We began with an 89-residue minibinder that laid its first helix across a mostly helical patch of a PilT-like protein from Caulobacteraceae. Every structure and binding outcome here was predicted by computation, not observed in an experiment.

The target: MITVDSNVFVYLYDDRAPEKAATAEVVVRALAERKSAVALQVVGEVQNVLRRKFKTPNWKAAQVGHNLLQAFETFSYSRDAVDRALGQLSTGRFSYWDALLLASADEAGCTTLLSEDMKSGDRLGNVEIVNPFAPDGGLSARARELLEA

The starting design: MGALFYILLYSVLRRQGAKAEDVDALLEKIQENEEISKKISKISSVSDEDFAEMARLGVKYVKNGDEEAYKKLLELIERVYEEQKRRSQ

The two are predicted to dock like this:
């Protein structure tokens, strides 16, 4: 199962990066067709980023969050995922919140996390981090490969 | 597709130069149509070609006030719903 970091959804609202917005549309449509699950952590991050970065009114940011909950199955993290995230924090390899997302995705049975902000090709458990964006803002070859499988 | 329809249509219309408030108004107008919004909630997928046409009609409505384009947008949504319903039976 393929899951996604919050910034892919945020690009759908970013009028300063139209190439990445178009790519994000492709990714999000493919995830919905595959019936992928989205972390509840990501839903919370999306509404927060919209309000802080784009000054989106509370009601509109909340509506986006509700629409994500309606569109996707979801998962959350367990106590064991928190323990794993604290362990990863001690190595300095991932931030706490990145490690928590990866650990909860692993628990949910994800094998891929689409993320721009983490190092592509890196892993936690069974989860491979894949940057969905090529340098030109289009869909990366690895993400295309995974979404087309 | 369901609620993802509103998220994706917003993104596409914004990329084609529509103002945020005008796109919000279109999406609210669609959501207020109970029959259409119920059909949208039951659509699981939309082809690239159909979604591109929905966006084109949406742009004509929000930029030009083209009421005929809005009418055709609703008809296209209904057609996609009916085609999908037929295939699932």
């Amino acid at each position: 199962m393929i899951t996604v970091d919050s910034n892919v959804f945020v690009y759908l609202y970013d009028d300063r990066a139209p190439e990445k917005a178009a790519t994000a549309e492709v990714v999000v449509r493919a995830l919905a067709e595959r019936k992928s699950a989205v972390a509840l952590q990501v839903v919370g991050e999306v509404q927060n980023v919209l309000r802080r970065k784009f000054k989106t009114p509370n009601w509109k940011a909340a509506q986006v969050g509700h629409n994500l909950l309606q569109a996707f199955e979801t998962f959350s993290y367990s106590r064991d995922a928190v323990d794993r995230a604290l362990g990863q924090l001690s190595t300095g390899r991932f931030s706490y919140w990145d490690a928590l997302l990866l650990a909860s995705a692993d628990e949910a049975g994800c094998t891929t996390l689409l993320s721009e902000d983490m190092k592509s090709g890196d892993r936690l458990g069974n989860v491979e981090i894949v940057n969905p964006f090529a340098p030109d803002g289009g869909l990366s070859a690895r993400a295309r490969e995974l979404l087309e499988a | 597709m369901g609620a993802l329809f509103y998220i994706l249509l917003y993104s596409v219309l914004r990329r084609q130069g529509a103002k945020a408030e005008d796109v919000d108004a279109l999406l609210e107008k669609i959501q207020e149509n109970e029959e259409i919004s119920k059909k949208i909630s039951k659509i699981s997928s939309v082809s690239d070609e159909d979604f591109a046409e929905m966006a084109r009609l949406g742009v004509k409505y929000v930029k030009n006030g083209d009421e005929e384009a809005y009418k055709k947008l609703l008809e296209l949504i209904e057609r996609v719903y009916e085609e999908q319903k037929r295939r699932s039976q």

Along that helix, binder A3, L4, I7 and L8 supplied nonpolar contacts, while Y10, S11 and the backbone of V12 made hydrogen bonds. Binder R14 and R15 formed salt bridges with target D15 and E25, respectively. From other helices, binder D24 paired with target K60, and binder D48 with target R29.

## Round 1: I7→L

Relative to the starting design, I7→L was predicted to bind worse. Isoleucine had rested against target Y13, N67 and L68, and leucine traded Y13 for target L12. The two are equally large, so shape presumably made the difference. We kept isoleucine.

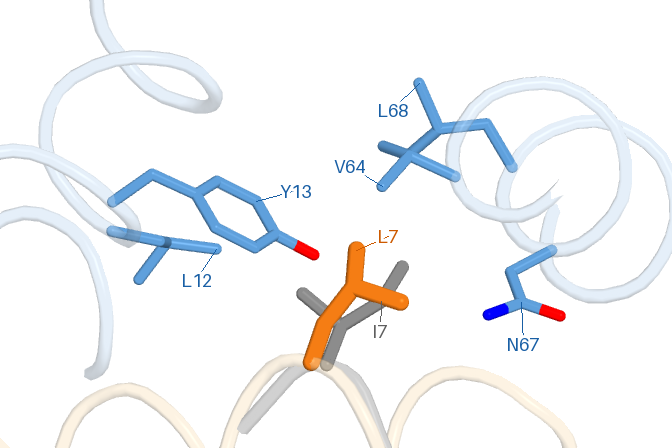
I7→L near target L12, Y13, N67 and L68, with the old side chain gray, the new one orange and target residues blue. Dashes in these pictures mark polar contacts in a single prediction; some don't hold up in repeat predictions, and the text doesn't count them.

## Round 2: L4→Y/S11→Y

L4→Y/S11→Y severely impaired modelled binding. Binder L4 had nestled among target V28, A71 and F72, while binder S11 hydrogen-bonded to target E25 and the L12 backbone. The variant could not be placed reliably. Crowding was plausible, but neither tyrosine could be blamed alone.

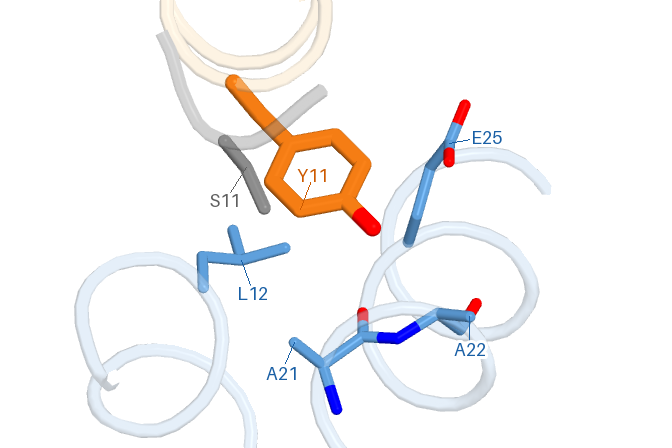
S11→Y beside target L12, A21, A22 and E25.

## Round 3: Y6→P/Q16→L

Here was the story with Y6→P/Q16→L: it was predicted to bind better, and we carried both changes forward. Position 6 only grazed target N67 before and after, and position 16 made no lasting contact. Elsewhere, binder M1 gained target R29, and binder A3 gained target Q70 and A71. Perhaps the start of the helix had settled differently, though neither change was tested alone.

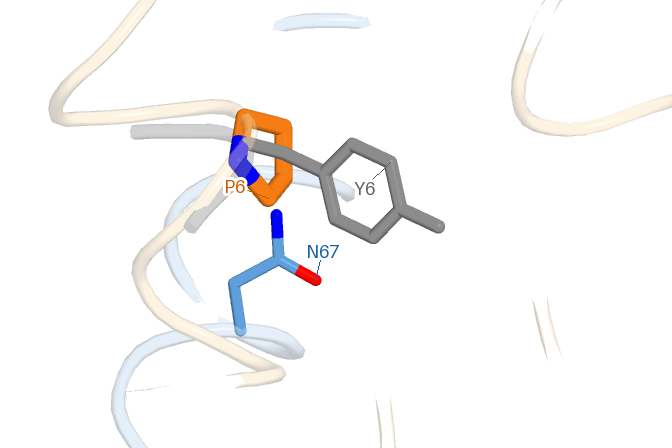
Y6→P beside target N67.

## Round 4: Y10→Q

In our calculations, Y10→Q was predicted to strengthen binding, and we kept it. Tyrosine had leaned on target Y13 and K60, hydrogen-bonding to the lysine. Glutamine stayed against Y13 but bonded to the backbone of target L12. Binder R14 also gained a bond to the target's Y13 backbone, while binder D24 lost some contact with K60. A slimmer polar side chain apparently suited this exposed backbone.

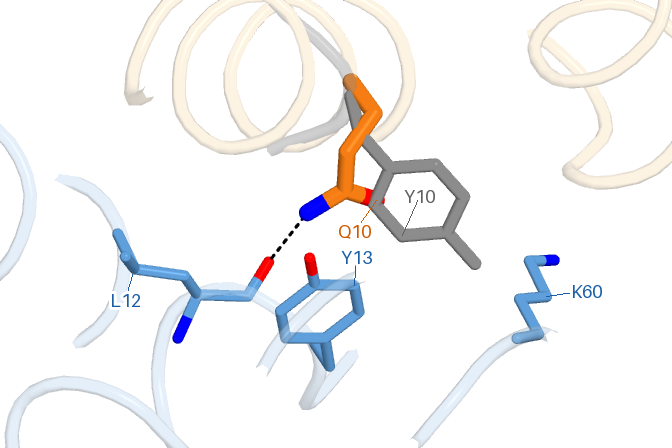
Y10→Q with target L12, Y13 and K60.

## Round 5: I7→L

Against the best design so far, I7→L was now expected to bind about the same. Leucine retained isoleucine's contacts with target L12 and Y13 and added V64 and N67. Touching more of the target brought no evident benefit, so isoleucine stayed.

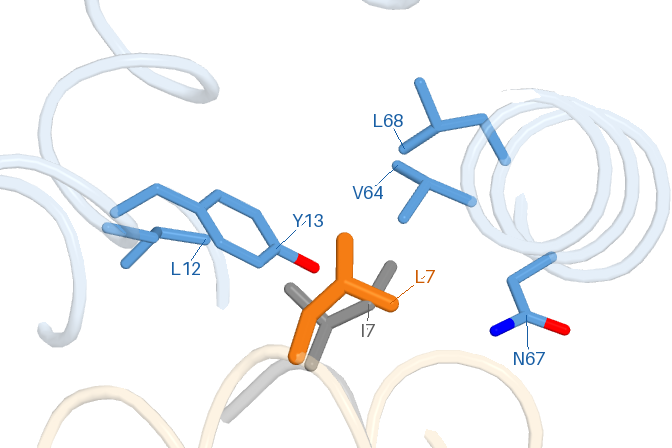
I7→L among target L12, Y13, V64 and N67.

## Round 6: Q10→F/E28→A

Q10→F/E28→A impaired predicted binding. Phenylalanine still touched target Y13, but its ring could not replace glutamine's hydrogen bond, and binder R14 lost its backbone bond too. Binder position 28 had no steady contact either way, making position 10 the likelier cause.

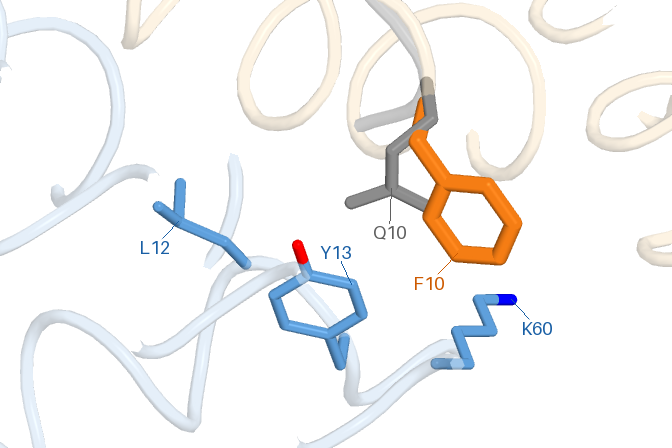
Q10→F with target L12, Y13 and K60.

## Round 7: Q10→F/K29→R

As for Q10→F/K29→R, it was computed to bind worse. The bonds to the backbone of target L12 and Y13 disappeared again, while neither residue at binder position 29 engaged the target. That strengthened the suspicion against phenylalanine.

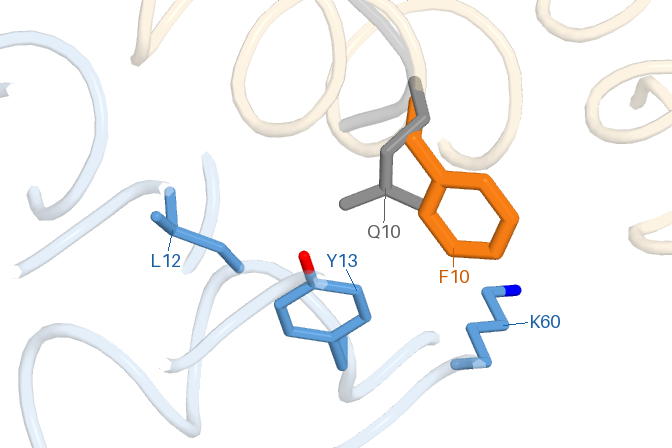
Q10→F near target L12, Y13 and K60.

## Round 8: L4→V

In our screen, L4→V was predicted to leave binding about unchanged. The shorter valine held target A71 and F72 but lost V28, and binder S45 picked up target E33. The site seemed to tolerate a smaller hydrophobic residue, though we retained leucine.

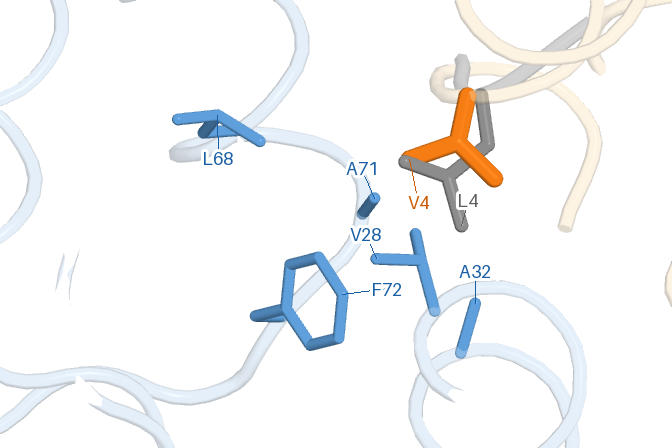
L4→V among target V28, A71 and F72.

## Round 9: D24→P

Compared with the best design so far, D24→P was expected to bind worse. Aspartate had formed a salt bridge with target K60, which proline scarcely brushed. Losing the charge pair probably mattered, and proline may also have strained the binder's second helix.

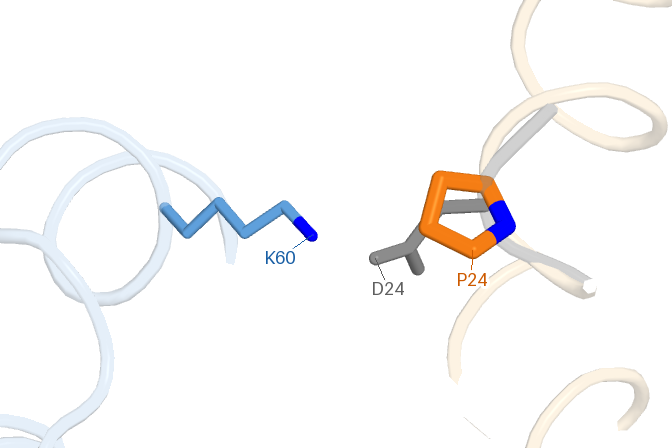
D24→P beside target K60.

## Round 10: P6→Y/Q10→Y

P6→Y/Q10→Y, restoring two original tyrosines, weakened modelled binding. Binder Y10 bonded to target K60 again, but the backbone bonds from binder positions 10 and 14 vanished. Binder Y6 only skimmed target N67, while binder M1 lost target R29 and binder A3 lost target A71. Undoing those earlier gains likely explained the decline.

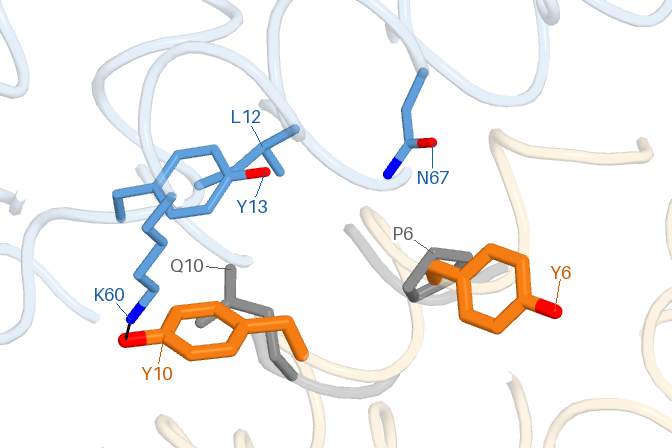
P6→Y/Q10→Y with target L12, Y13, K60 and N67.

## Round 11: Q10→F/S88→R

The verdict on Q10→F/S88→R was weaker predicted binding. Binder position 88 made no persistent contact before or after, and the same bonds to the target's L12 and Y13 backbone were lost. Phenylalanine had now fared worse with three different companions, which implicated it without isolating it.

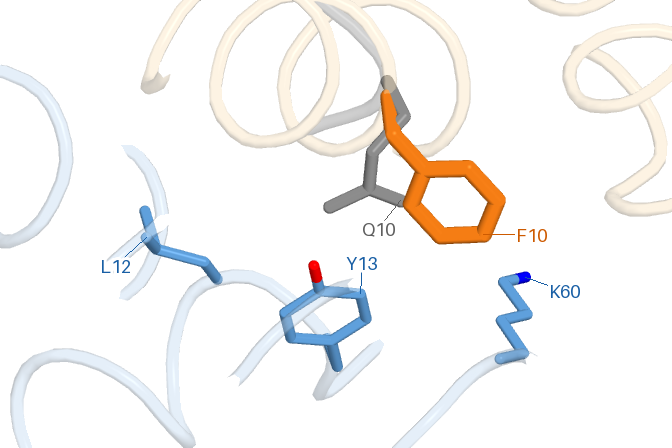
Q10→F alongside target L12, Y13 and K60.

## Round 12: Q10→I/R14→V

Our calculations predicted that Q10→I/R14→V would greatly weaken binding. Binder Q10 and R14 had bonded to the target backbone, and R14 had also paired with target D15. Nonpolar side chains could do neither job. With no dependable bound structure, however, that explanation remained an inference.

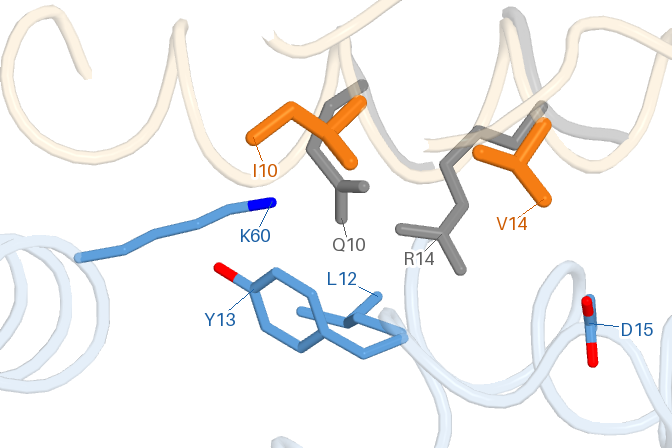
Q10→I/R14→V with target L12, Y13, D15 and K60.

## Round 13: R15→W

Next to the best design so far, R15→W was predicted to bind far worse. Arginine had stretched along target P18, A21 and A22 and formed a salt bridge with E25. The variant's placement was uncertain, but a rigid, uncharged ring was presumably a poor substitute for that flexible chain and charged tip.

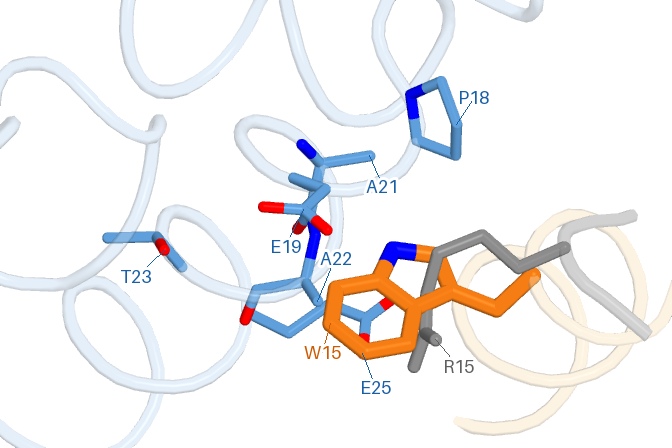
R15→W, laid onto the earlier design's pose, near target P18, A21, A22 and E25.

## Round 14: K60→R

K60→R, a change to the binder's own K60, hardly moved predicted binding. Neither side chain at this spot in the fourth helix made a lasting contact with the target, and both were positively charged. We kept lysine.

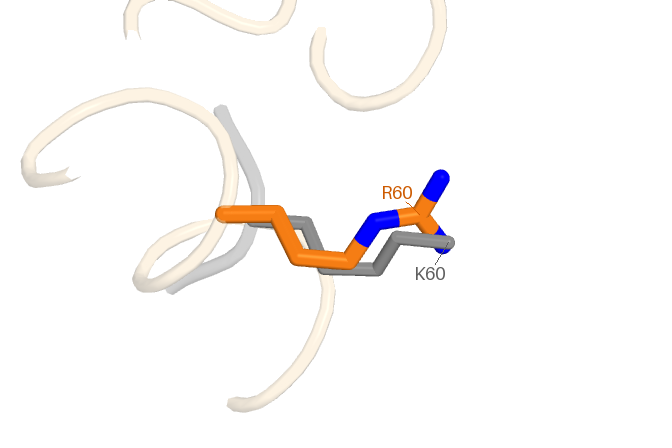
Binder K60→R, with no target residue close enough to draw.

## Round 15: V12→R

Here was how V12→R fared: it was predicted to bind better, and we carried it forward. Valine had touched target E25 and hydrogen-bonded to it through the backbone, whereas arginine formed a salt bridge. Binder S11 let go of E25, and binder L8 gained target L12. Offering that glutamate another positive partner, alongside binder R15, seemed to outweigh the losses.

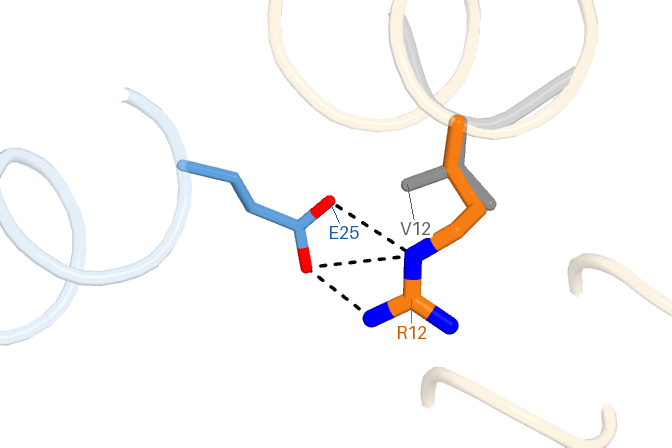
V12→R beside target E25.

## Round 16: S11→Y

In our screen, S11→Y was predicted to weaken binding. Serine had hydrogen-bonded to the backbone of target L12. Tyrosine gave up that bond, reaching target A21 and E25 and bonding to the A22 backbone. Some neighbours gained contacts, but binder L8 lost target L12 and E25, and binder R15 lost target P18. The ring probably cost more in fit than it added.

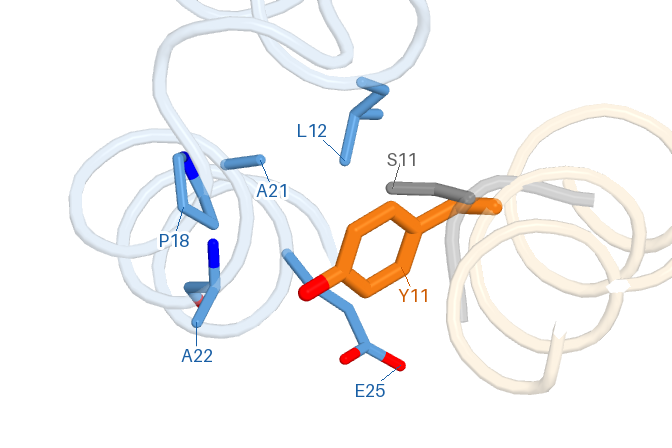
S11→Y among target L12, P18, A21, A22 and E25.

## Round 17: S11→F

Relative to the best design so far, S11→F was expected to bind far worse. Phenylalanine touched target L12 and Y13 but lacked serine's hydrogen bond. Binder I7 and Q10 both lost target Y13, and Q10 lost its backbone bond as well. Again, a large ring here appeared to displace its neighbours.

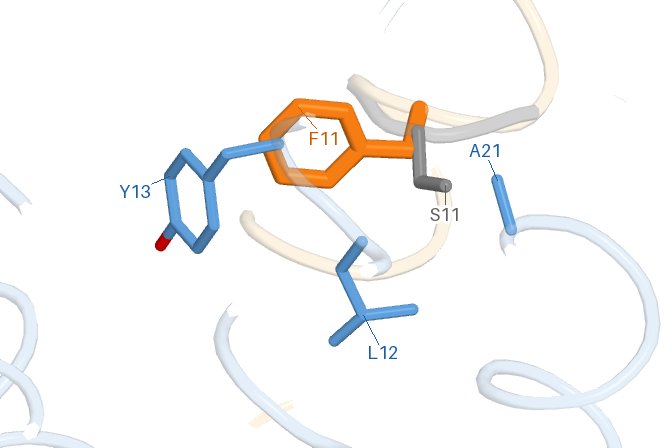
S11→F with target L12, Y13 and A21.

## The resulting design

The best design overall carried Y6→P/Y10→Q/V12→R/Q16→L. It was predicted to bind far better than the start, with a confidently modelled interface.

Its sequence: MGALFPILLQSRLRRLGAKAEDVDALLEKIQENEEISKKISKISSVSDEDFAEMARLGVKYVKNGDEEAYKKLLELIERVYEEQKRRSQ

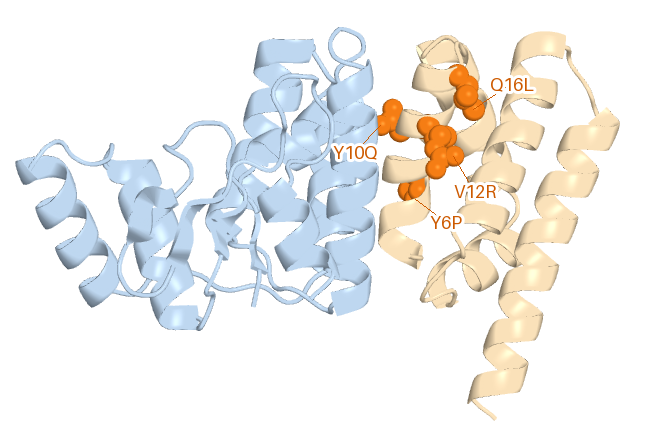
The final complex, with the target pale blue, the binder pale orange and side chains that differ from the start as orange spheres.

So what did this target want? The predictions favored aliphatic side chains at binder positions 4, 7 and 8, against the surface around target L12, Y13, V28, A71 and F72. They favored glutamine at 10 and a small serine at 11, both bonding to the target's L12 backbone. Binder P6 and L16 were supported only as a pair.

They also favored complementary charges: binder arginines at 12 and 15 for target E25, arginine at 14 for target D15, and aspartate at 24 for target K60. Binder D48 kept its pairing with target R29 but was never varied. The choices to avoid, by these predictions, were aromatic rings at binder positions 10, 11 and 15, proline at 24, and nonpolar replacements at 10 and 14 together.